Engineer: The target is a UPF0033 domain-containing protein from Bacillota: MENIKLDTKGMDCPLPLMELKKALGEAEYGQIIEVEFTCPDAVVNLPSYCEEHNHKVLEFDKQDNKAWKITVEK

The starting nanobody, numbered sequentially like the target, is: QLQLVESGGGLVQAGGSMRLSCAASGFAFINRIGWHRQAPGKQRELVAKIVFDVITYDDSVKGRFTISRDNTKNTVYLQMNSLKVEDTAVYYCAALALYDGEVDWYWGQGTQVTVSS

The two are predicted to dock like this:
């Protein structure tokens, strides 16, 4: 089962969250989704959505150029 | 006031134990928090981290070190058992956390851990 990789860098809020929601709906249980983003609201909203819907946040990291990456497990 | 304050370091004999504490305050949201260490002449390396409720350890410390968090005190601990001379380093508390509208890395001042043979 391959990881789902979403590159949402450059997308305005709330688009990264919308993309994550779509991917989580299509993913199998236990599938890993990686999201790269630059939207400031998403730094809180993505992990908060995952916790609210019982998806694990496996990793959160800062990348170059004010970009972040979150890794979640359905 | 924004703070990451380490305590608990010092001198310990090989085979001994030591507990480090990191008090975190002033952050609106913490995405990741943990411990890194830097031995003289070496690069800073991750020791242990907590990402929400997922804990990860460097292989060199698994089974000997335990990270934990007390949310009522906003404090993260590192229990270090079976200490070896190679564990000698400055240990830094580090957080990837929200402050003033932006998530960035924040580092404590470091606490020296010295393990003598």

Analyst: All structures and outcomes here are computed predictions, plausible but not verified by measurement.

Engineer: The first mutant has R32L and E102R. The binder's Arg32 forms a salt bridge with target Asp61, and its Glu102 lies against target Lys66 and pairs with its charge. What happens?

Analyst: The modelled interaction gets far weaker, and the mutant has no reliable placement. Leucine cannot form a salt bridge and arginine would face another positive charge, so either substitution could be responsible.

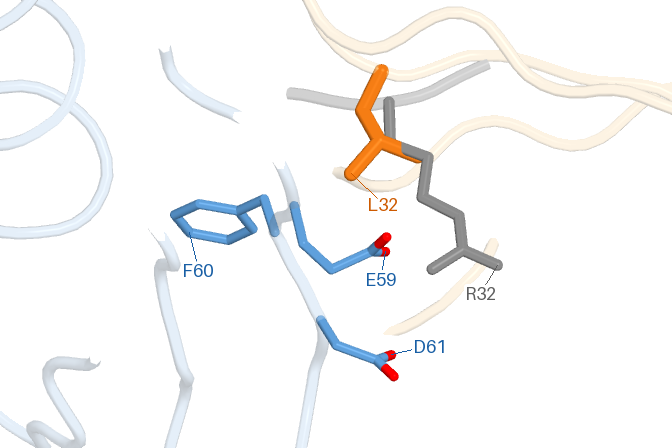
R32L overlaid on the earlier pose near target Glu59, Phe60 and Asp61, with the old side chain gray, the new one orange and target residues blue. In every panel, a dashed line is a polar contact in that particular model; only those that persist from model to model count as bonds in the text.

Engineer: What about V51D with E102W? Binder Val51 rests on target Val57 and Glu59, and Glu102 pairs with target Lys66.

Analyst: This is expected to hurt badly, and no dependable pose emerges. Aspartate probably repels the target's Glu59, while tryptophan gives up a salt bridge.

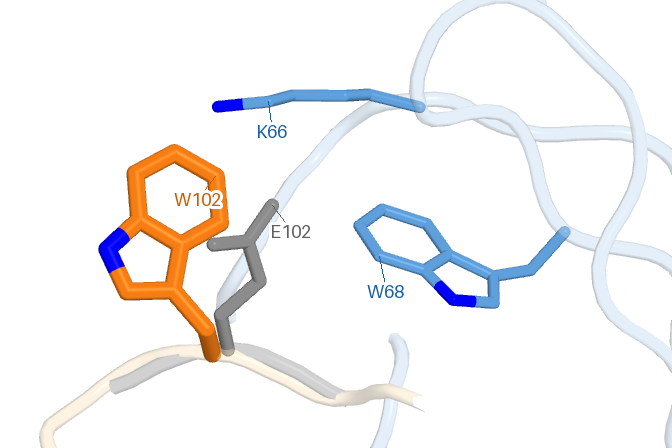
E102W overlaid on the earlier pose beside target Lys66 and Trp68.

Engineer: And N31M with V54S? Binder Asn31 hydrogen-bonds to the backbone of target Val43 and touches Phe60, while Val54 contacts target Leu58.

Analyst: Predicted binding is about the same, so the starting design remains the reference. Met31 lies against target Val43 and Phe60, and Ser54 keeps the Leu58 contact while hydrogen-bonding to the backbone of target Val57. Binder Asp104 stops packing against target Lys62. The gains and losses may cancel.

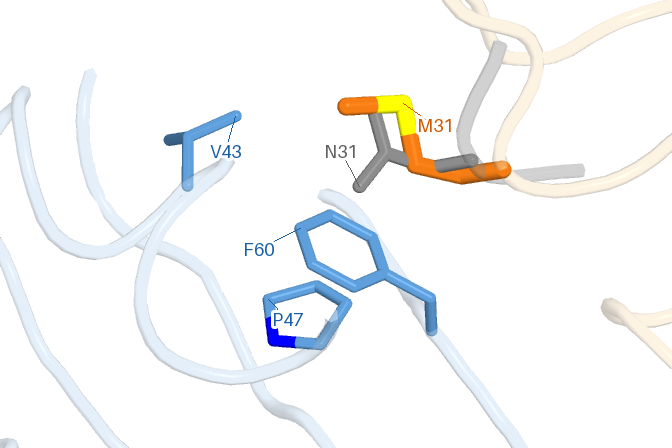
N31M with target Val43, Pro47 and Phe60.

Engineer: How do F29L and F52Y fare? Binder Phe29 covers Val44 and Pro47 on the target's helix, and Phe52 meets target Pro47, Glu51 and Val57.

Analyst: The modelled interaction hardly changes, and neither is kept. Tyr52 has the same partners, probably because the ring is preserved. Leu29 only grazes target Val43 and Val44, and binder Asn31 loses its hydrogen bond, at no evident net cost.

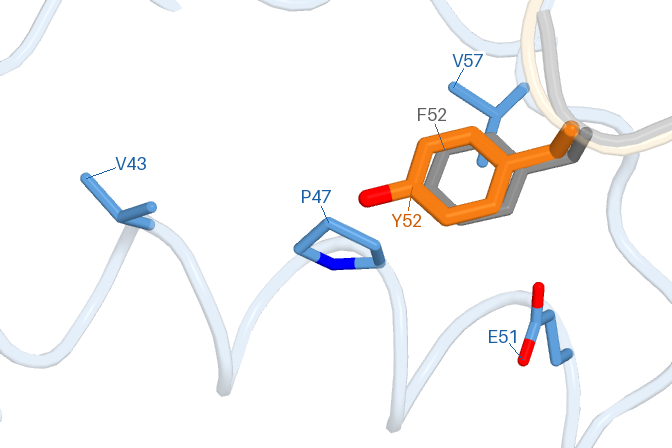
F52Y among target Val43, Pro47, Glu51 and Val57.

Engineer: Next is R32K with V54S, where the binder's arginine pairs with target Asp61 and its valine touches target Leu58.

Analyst: This mutant is predicted to bind more tightly and becomes the reference. Lys32 bridges to both Glu59 and Asp61 on the target's strand and hydrogen-bonds to the Phe60 backbone between them. Ser54 bonds to the backbone of target Val57 and still touches Leu58, though binder Asp104 again loses its packing against target Lys62. Lysine's compact charged tip may suit this acidic spot, but the gain belongs to the pair.

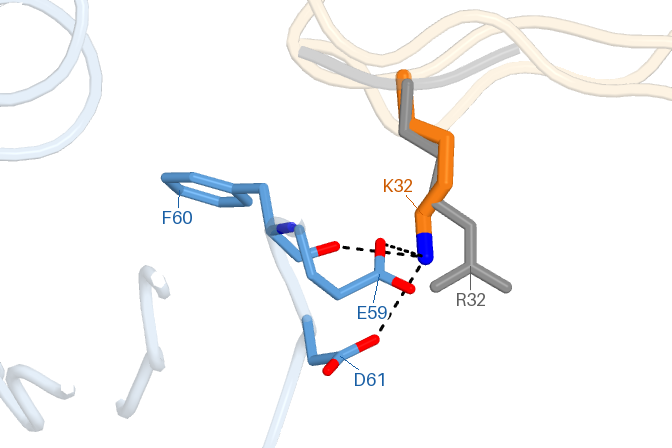
R32K beside target Glu59, Phe60 and Asp61.

Engineer: From there, what do V51W and S54V do? Binder Val51 now sits against target Leu58 and Glu59, and Ser54 has its contacts with target Val57 and Leu58.

Analyst: Binding is predicted to be much weaker, with no trustworthy pose. Valine at 54 was workable in the starting design, so suspicion falls mainly on tryptophan, which may be too large to fit against the strand.

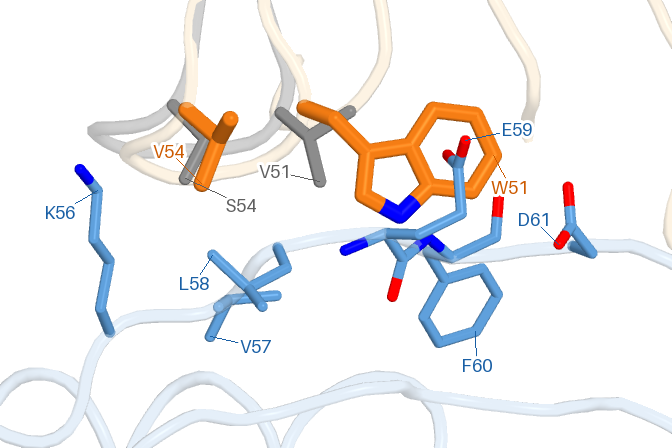
V51W and S54V overlaid on the earlier pose along target Lys56 to Asp61.

Engineer: What of F29R with K32N? Binder Phe29 touches target Val44 and Pro47, and Lys32 engages target Glu59, Phe60 and Asp61.

Analyst: The modelled interaction weakens sharply, leaving the binder's position uncertain. Asparagine is short and neutral, so it cannot reproduce the salt bridges, and arginine brings charge to a nonpolar patch. Both may contribute.

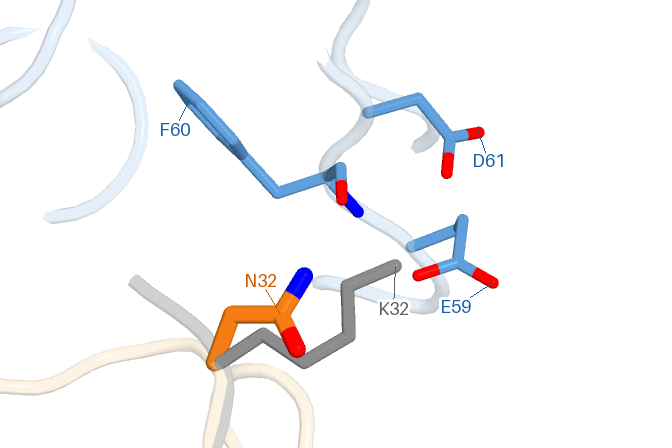
K32N overlaid on the earlier pose near target Glu59, Phe60 and Asp61.

Engineer: Suppose V51W comes with D53E. Binder Val51 contacts target Leu58 and Glu59, and Asp53 sits near the like charge of target Glu51.

Analyst: That is expected to hurt greatly, and again no pose is reliable. Glutamate retains the potentially repulsive charge, but a second large loss with Trp51 points toward crowding at that position.

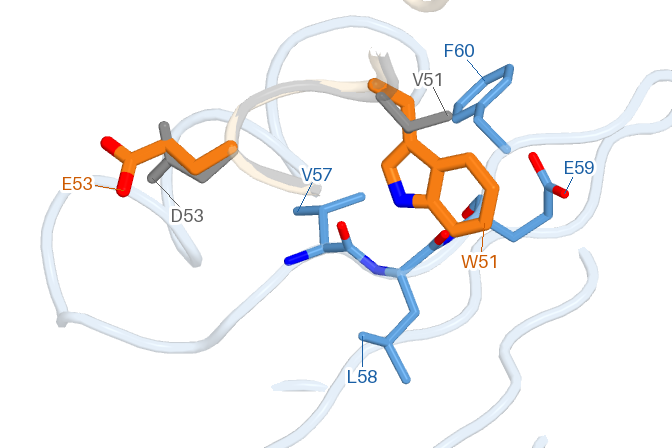
V51W and D53E overlaid on the earlier pose along target Val57 to Phe60.

Engineer: And N31A with S54R? Binder Asn31 bonds to the target backbone at Val43 and touches Phe60; Ser54 bonds to it at Val57 and touches Leu58.

Analyst: The mutant is predicted to bind far more weakly. Without a credible pose, contacts cannot explain why. Alanine may be too small to reach target Phe60, and arginine may sit poorly near target Lys56.

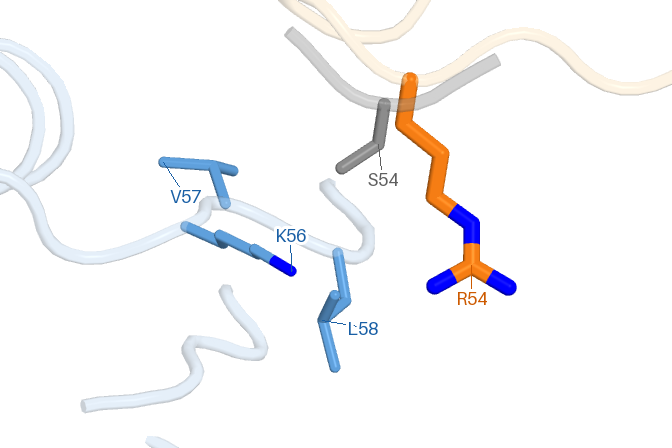
S54R with target Lys56, Val57 and Leu58.

Engineer: How about F29Y and N31Q? The binder's phenylalanine lies on target Val44 and Pro47, and its asparagine meets target Val43 and Phe60.

Analyst: No real change in binding is expected, and the reference stands. Tyr29 keeps only target Val44, and Gln31 only target Phe60. The hydrogen bond from position 31 appears dispensable.

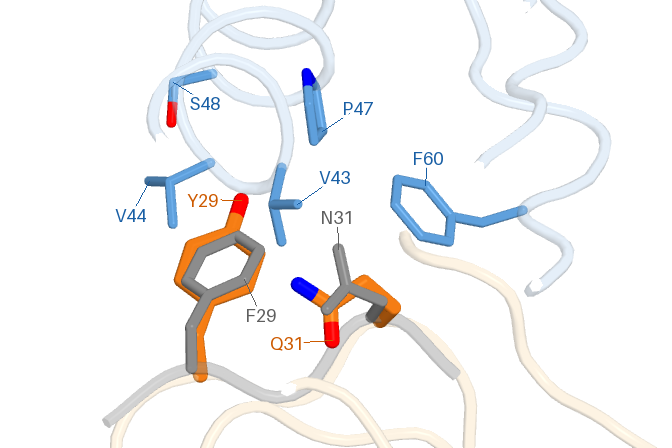
F29Y and N31Q near target Val43, Val44, Pro47 and Phe60.

Engineer: Take N31P with V51T. Binder Asn31 has those same contacts, and Val51 rests against target Leu58 and Glu59.

Analyst: Predicted binding becomes much weaker, with no settled placement. Proline may distort the binder's CDR1 loop, while threonine, although close to valine in size, puts a hydroxyl into a packing contact. Their effects cannot be separated.

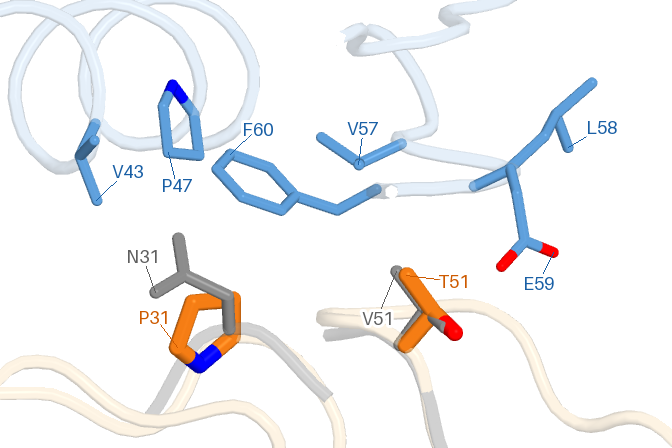
V51T and N31P with target Val43, Pro47 and Val57 to Phe60.

Engineer: What if N31Q accompanies K32G? Binder Asn31 contacts target Val43 and Phe60, and Lys32 holds target Glu59, Asp61 and the Phe60 backbone.

Analyst: The modelled interaction gets far weaker, and the pose is unresolved. Since Gln31 was tolerated alongside Tyr29, glycine is the likelier cause: it removes the charged side chain and may loosen the loop.

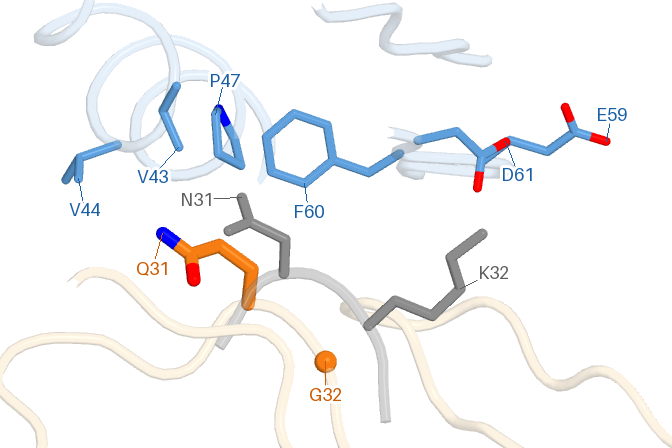
N31Q and K32G near target Val43, Glu59, Phe60 and Asp61.

Engineer: And F52K with S54Y? Binder Phe52 sits by target Pro47, Glu51 and Val57, and Ser54 contacts target Val57 and Leu58.

Analyst: These are expected to hurt severely, and no convincing pose remains. Lysine could in principle pair with target Glu51, but it probably cannot replace a ring lying between helix and strand. Tyrosine's share is unknown.

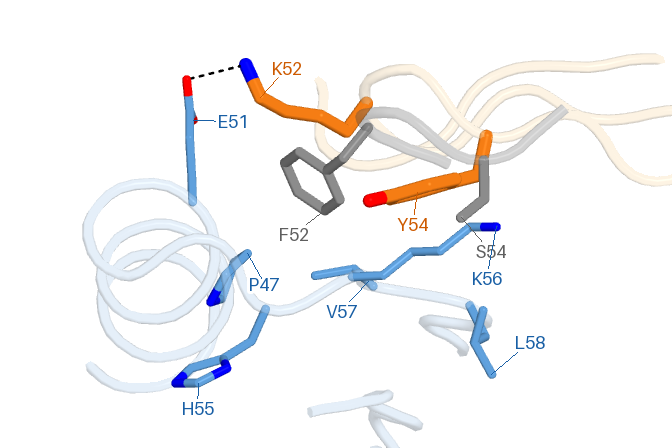
F52K and S54Y among target Pro47, Glu51, Val57 and Leu58.

Engineer: What comes of V51Y and S54I? The binder's valine touches target Leu58 and Glu59, and its serine bonds to the backbone of target Val57 beside Leu58.

Analyst: Much weaker binding is predicted, without a dependable pose. Isoleucine forfeits the hydrogen bond but resembles the original valine, so another large ring at 51 seems the more likely problem.

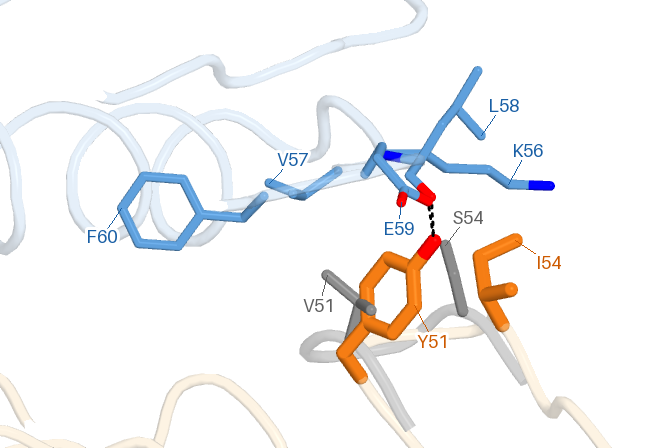
V51Y and S54I along target Lys56 to Phe60.

Engineer: Consider K49A with L96I. Binder Lys49 forms a salt bridge with target Glu59, and Leu96 lies against target Phe60 and Asp61.

Analyst: The modelled interaction gets weaker. Ala49 makes no lasting contact, and Ile96 touches target Phe60 and Trp68. Elsewhere, Phe29 loses target Pro47, Lys32 its bond to the target backbone, and Val51 target Leu58. The missing salt bridge, the reshaped side chain at 96 or both may shift how the binder sits.

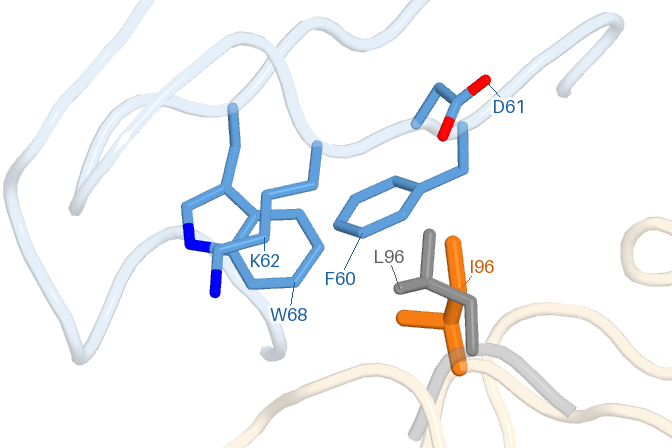
L96I with target Phe60, Asp61, Lys62 and Trp68.

Engineer: How does F29Y do with S54H? Binder Phe29 covers target Val44 and Pro47, and Ser54 bonds to target Val57 and touches Leu58.

Analyst: Predicted binding stays level, so neither is carried forward. Tyr29 contacts target Val44 alone, and His54 rests on target Leu58 without the hydrogen bond. Position 54 seems to have room for a ring.

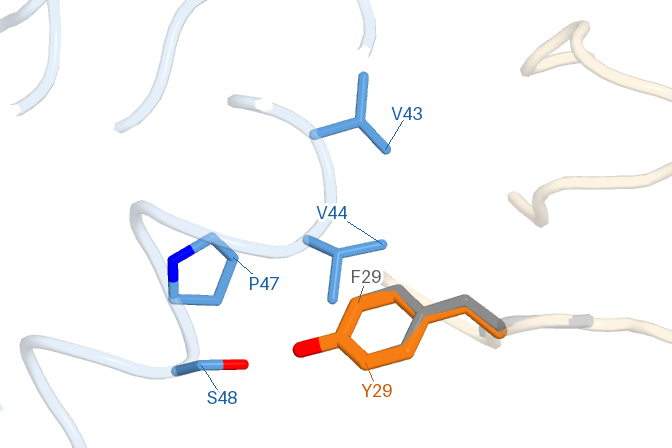
F29Y beside target Val43, Val44, Pro47 and Ser48.

Engineer: What about N31M with Y99R? Binder Asn31 meets the target's Val43 backbone and Phe60, while Tyr99 in CDR3 has no consistent target contact.

Analyst: The pair is expected to help, and this mutant becomes the reference. Met31 trades the hydrogen bond for nonpolar contact with target Val43, retaining Phe60. Arg99 finds no stable partner. Methionine plausibly suits that patch, but it gave no net gain earlier with V54S, so the contacts do not fully explain the result.

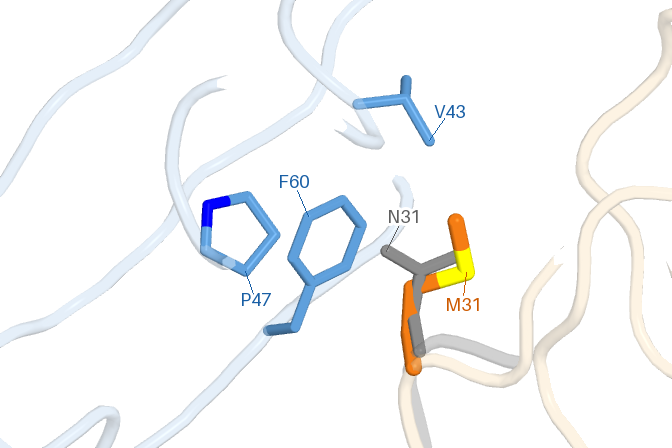
N31M among target Val43, Pro47 and Phe60.

Engineer: Now F29Y with S54F. Binder Phe29 still lies on target Val44 and Pro47, and Ser54 bonds to the backbone of target Val57.

Analyst: The modelled interaction is essentially unchanged, and the reference holds. Tyr29 again keeps only target Val44, Phe54 leans on target Leu58, and binder Phe52 picks up target Phe60. The added packing may offset what is lost.

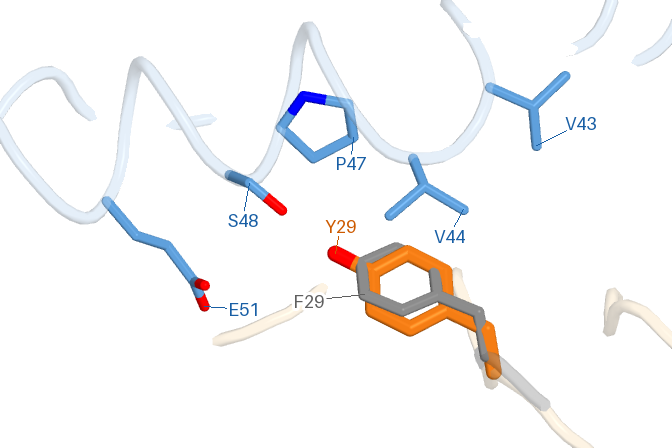
F29Y near target Val44, Pro47, Ser48 and Glu51.

Engineer: And D53S with D104P? Binder Asp53 has no persistent contact, and Asp104 forms a salt bridge with target Lys62.

Analyst: The modelled interaction gets stronger, and both substitutions are kept. Ser53 hydrogen-bonds to target Glu51, while Pro104 only brushes target Lys62. Binder Phe52 regains target Glu51, and Ser54 regains target Leu58. Replacing a negative charge near that glutamate with a hydrogen-bond donor may outweigh the lost salt bridge, though proline could also contribute by shaping CDR3.

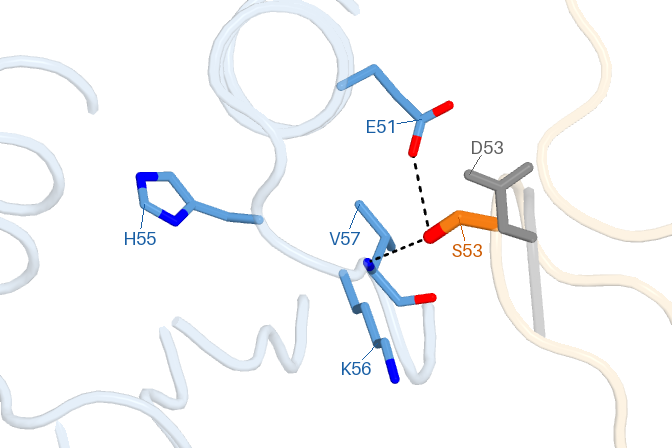
D53S with target Glu51, His55, Lys56 and Val57.

Engineer: Which design is best overall?

Analyst: That one, carrying N31M, R32K, D53S, V54S, Y99R and D104P. It has a confidently modelled interface and is predicted to bind far more tightly than the start: QLQLVESGGGLVQAGGSMRLSCAASGFAFIMKIGWHRQAPGKQRELVAKIVFSSITYDDSVKGRFTISRDNTKNTVYLQMNSLKVEDTAVYYCAALALRDGEVPWYWGQGTQVTVSS

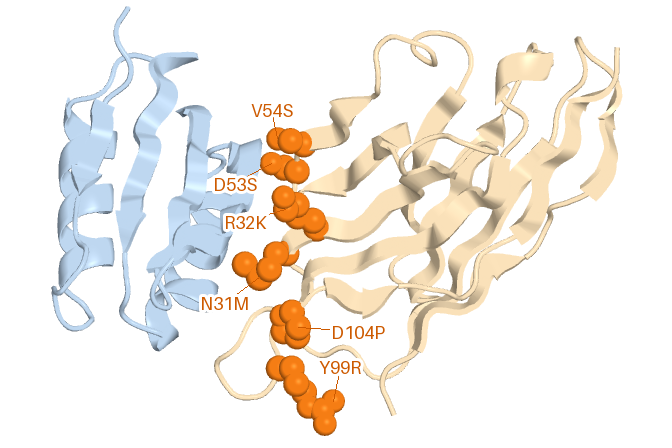
The final complex, with the target pale blue, the binder pale orange and side chains that differ from the start as orange spheres.

Engineer: So what does this target want from a binder?

Analyst: The predictions favor positive charge facing the target's Glu59 and Asp61, supplied by binder Lys32 and Lys49, with nonpolar packing nearby. Binder Phe29 covers target Val44 and Pro47, Met31 meets target Val43 and Phe60, Phe52 spans helix and strand, and Val103, never varied, touches target Val43 and Trp68. They also favor a compact nonpolar valine at binder position 51, a ring at 52, and small hydrogen-bonding side chains at 53 and 54. Position 29 tolerates leucine or tyrosine, and 54 histidine or phenylalanine.

They argue against removing the positive charge at 32 or 49, putting bulky or polar residues at 51, using alanine or proline at 31, and adding positive charge at 29, 52 or 54. Because every substitution came with a partner, each of these preferences remains an inference.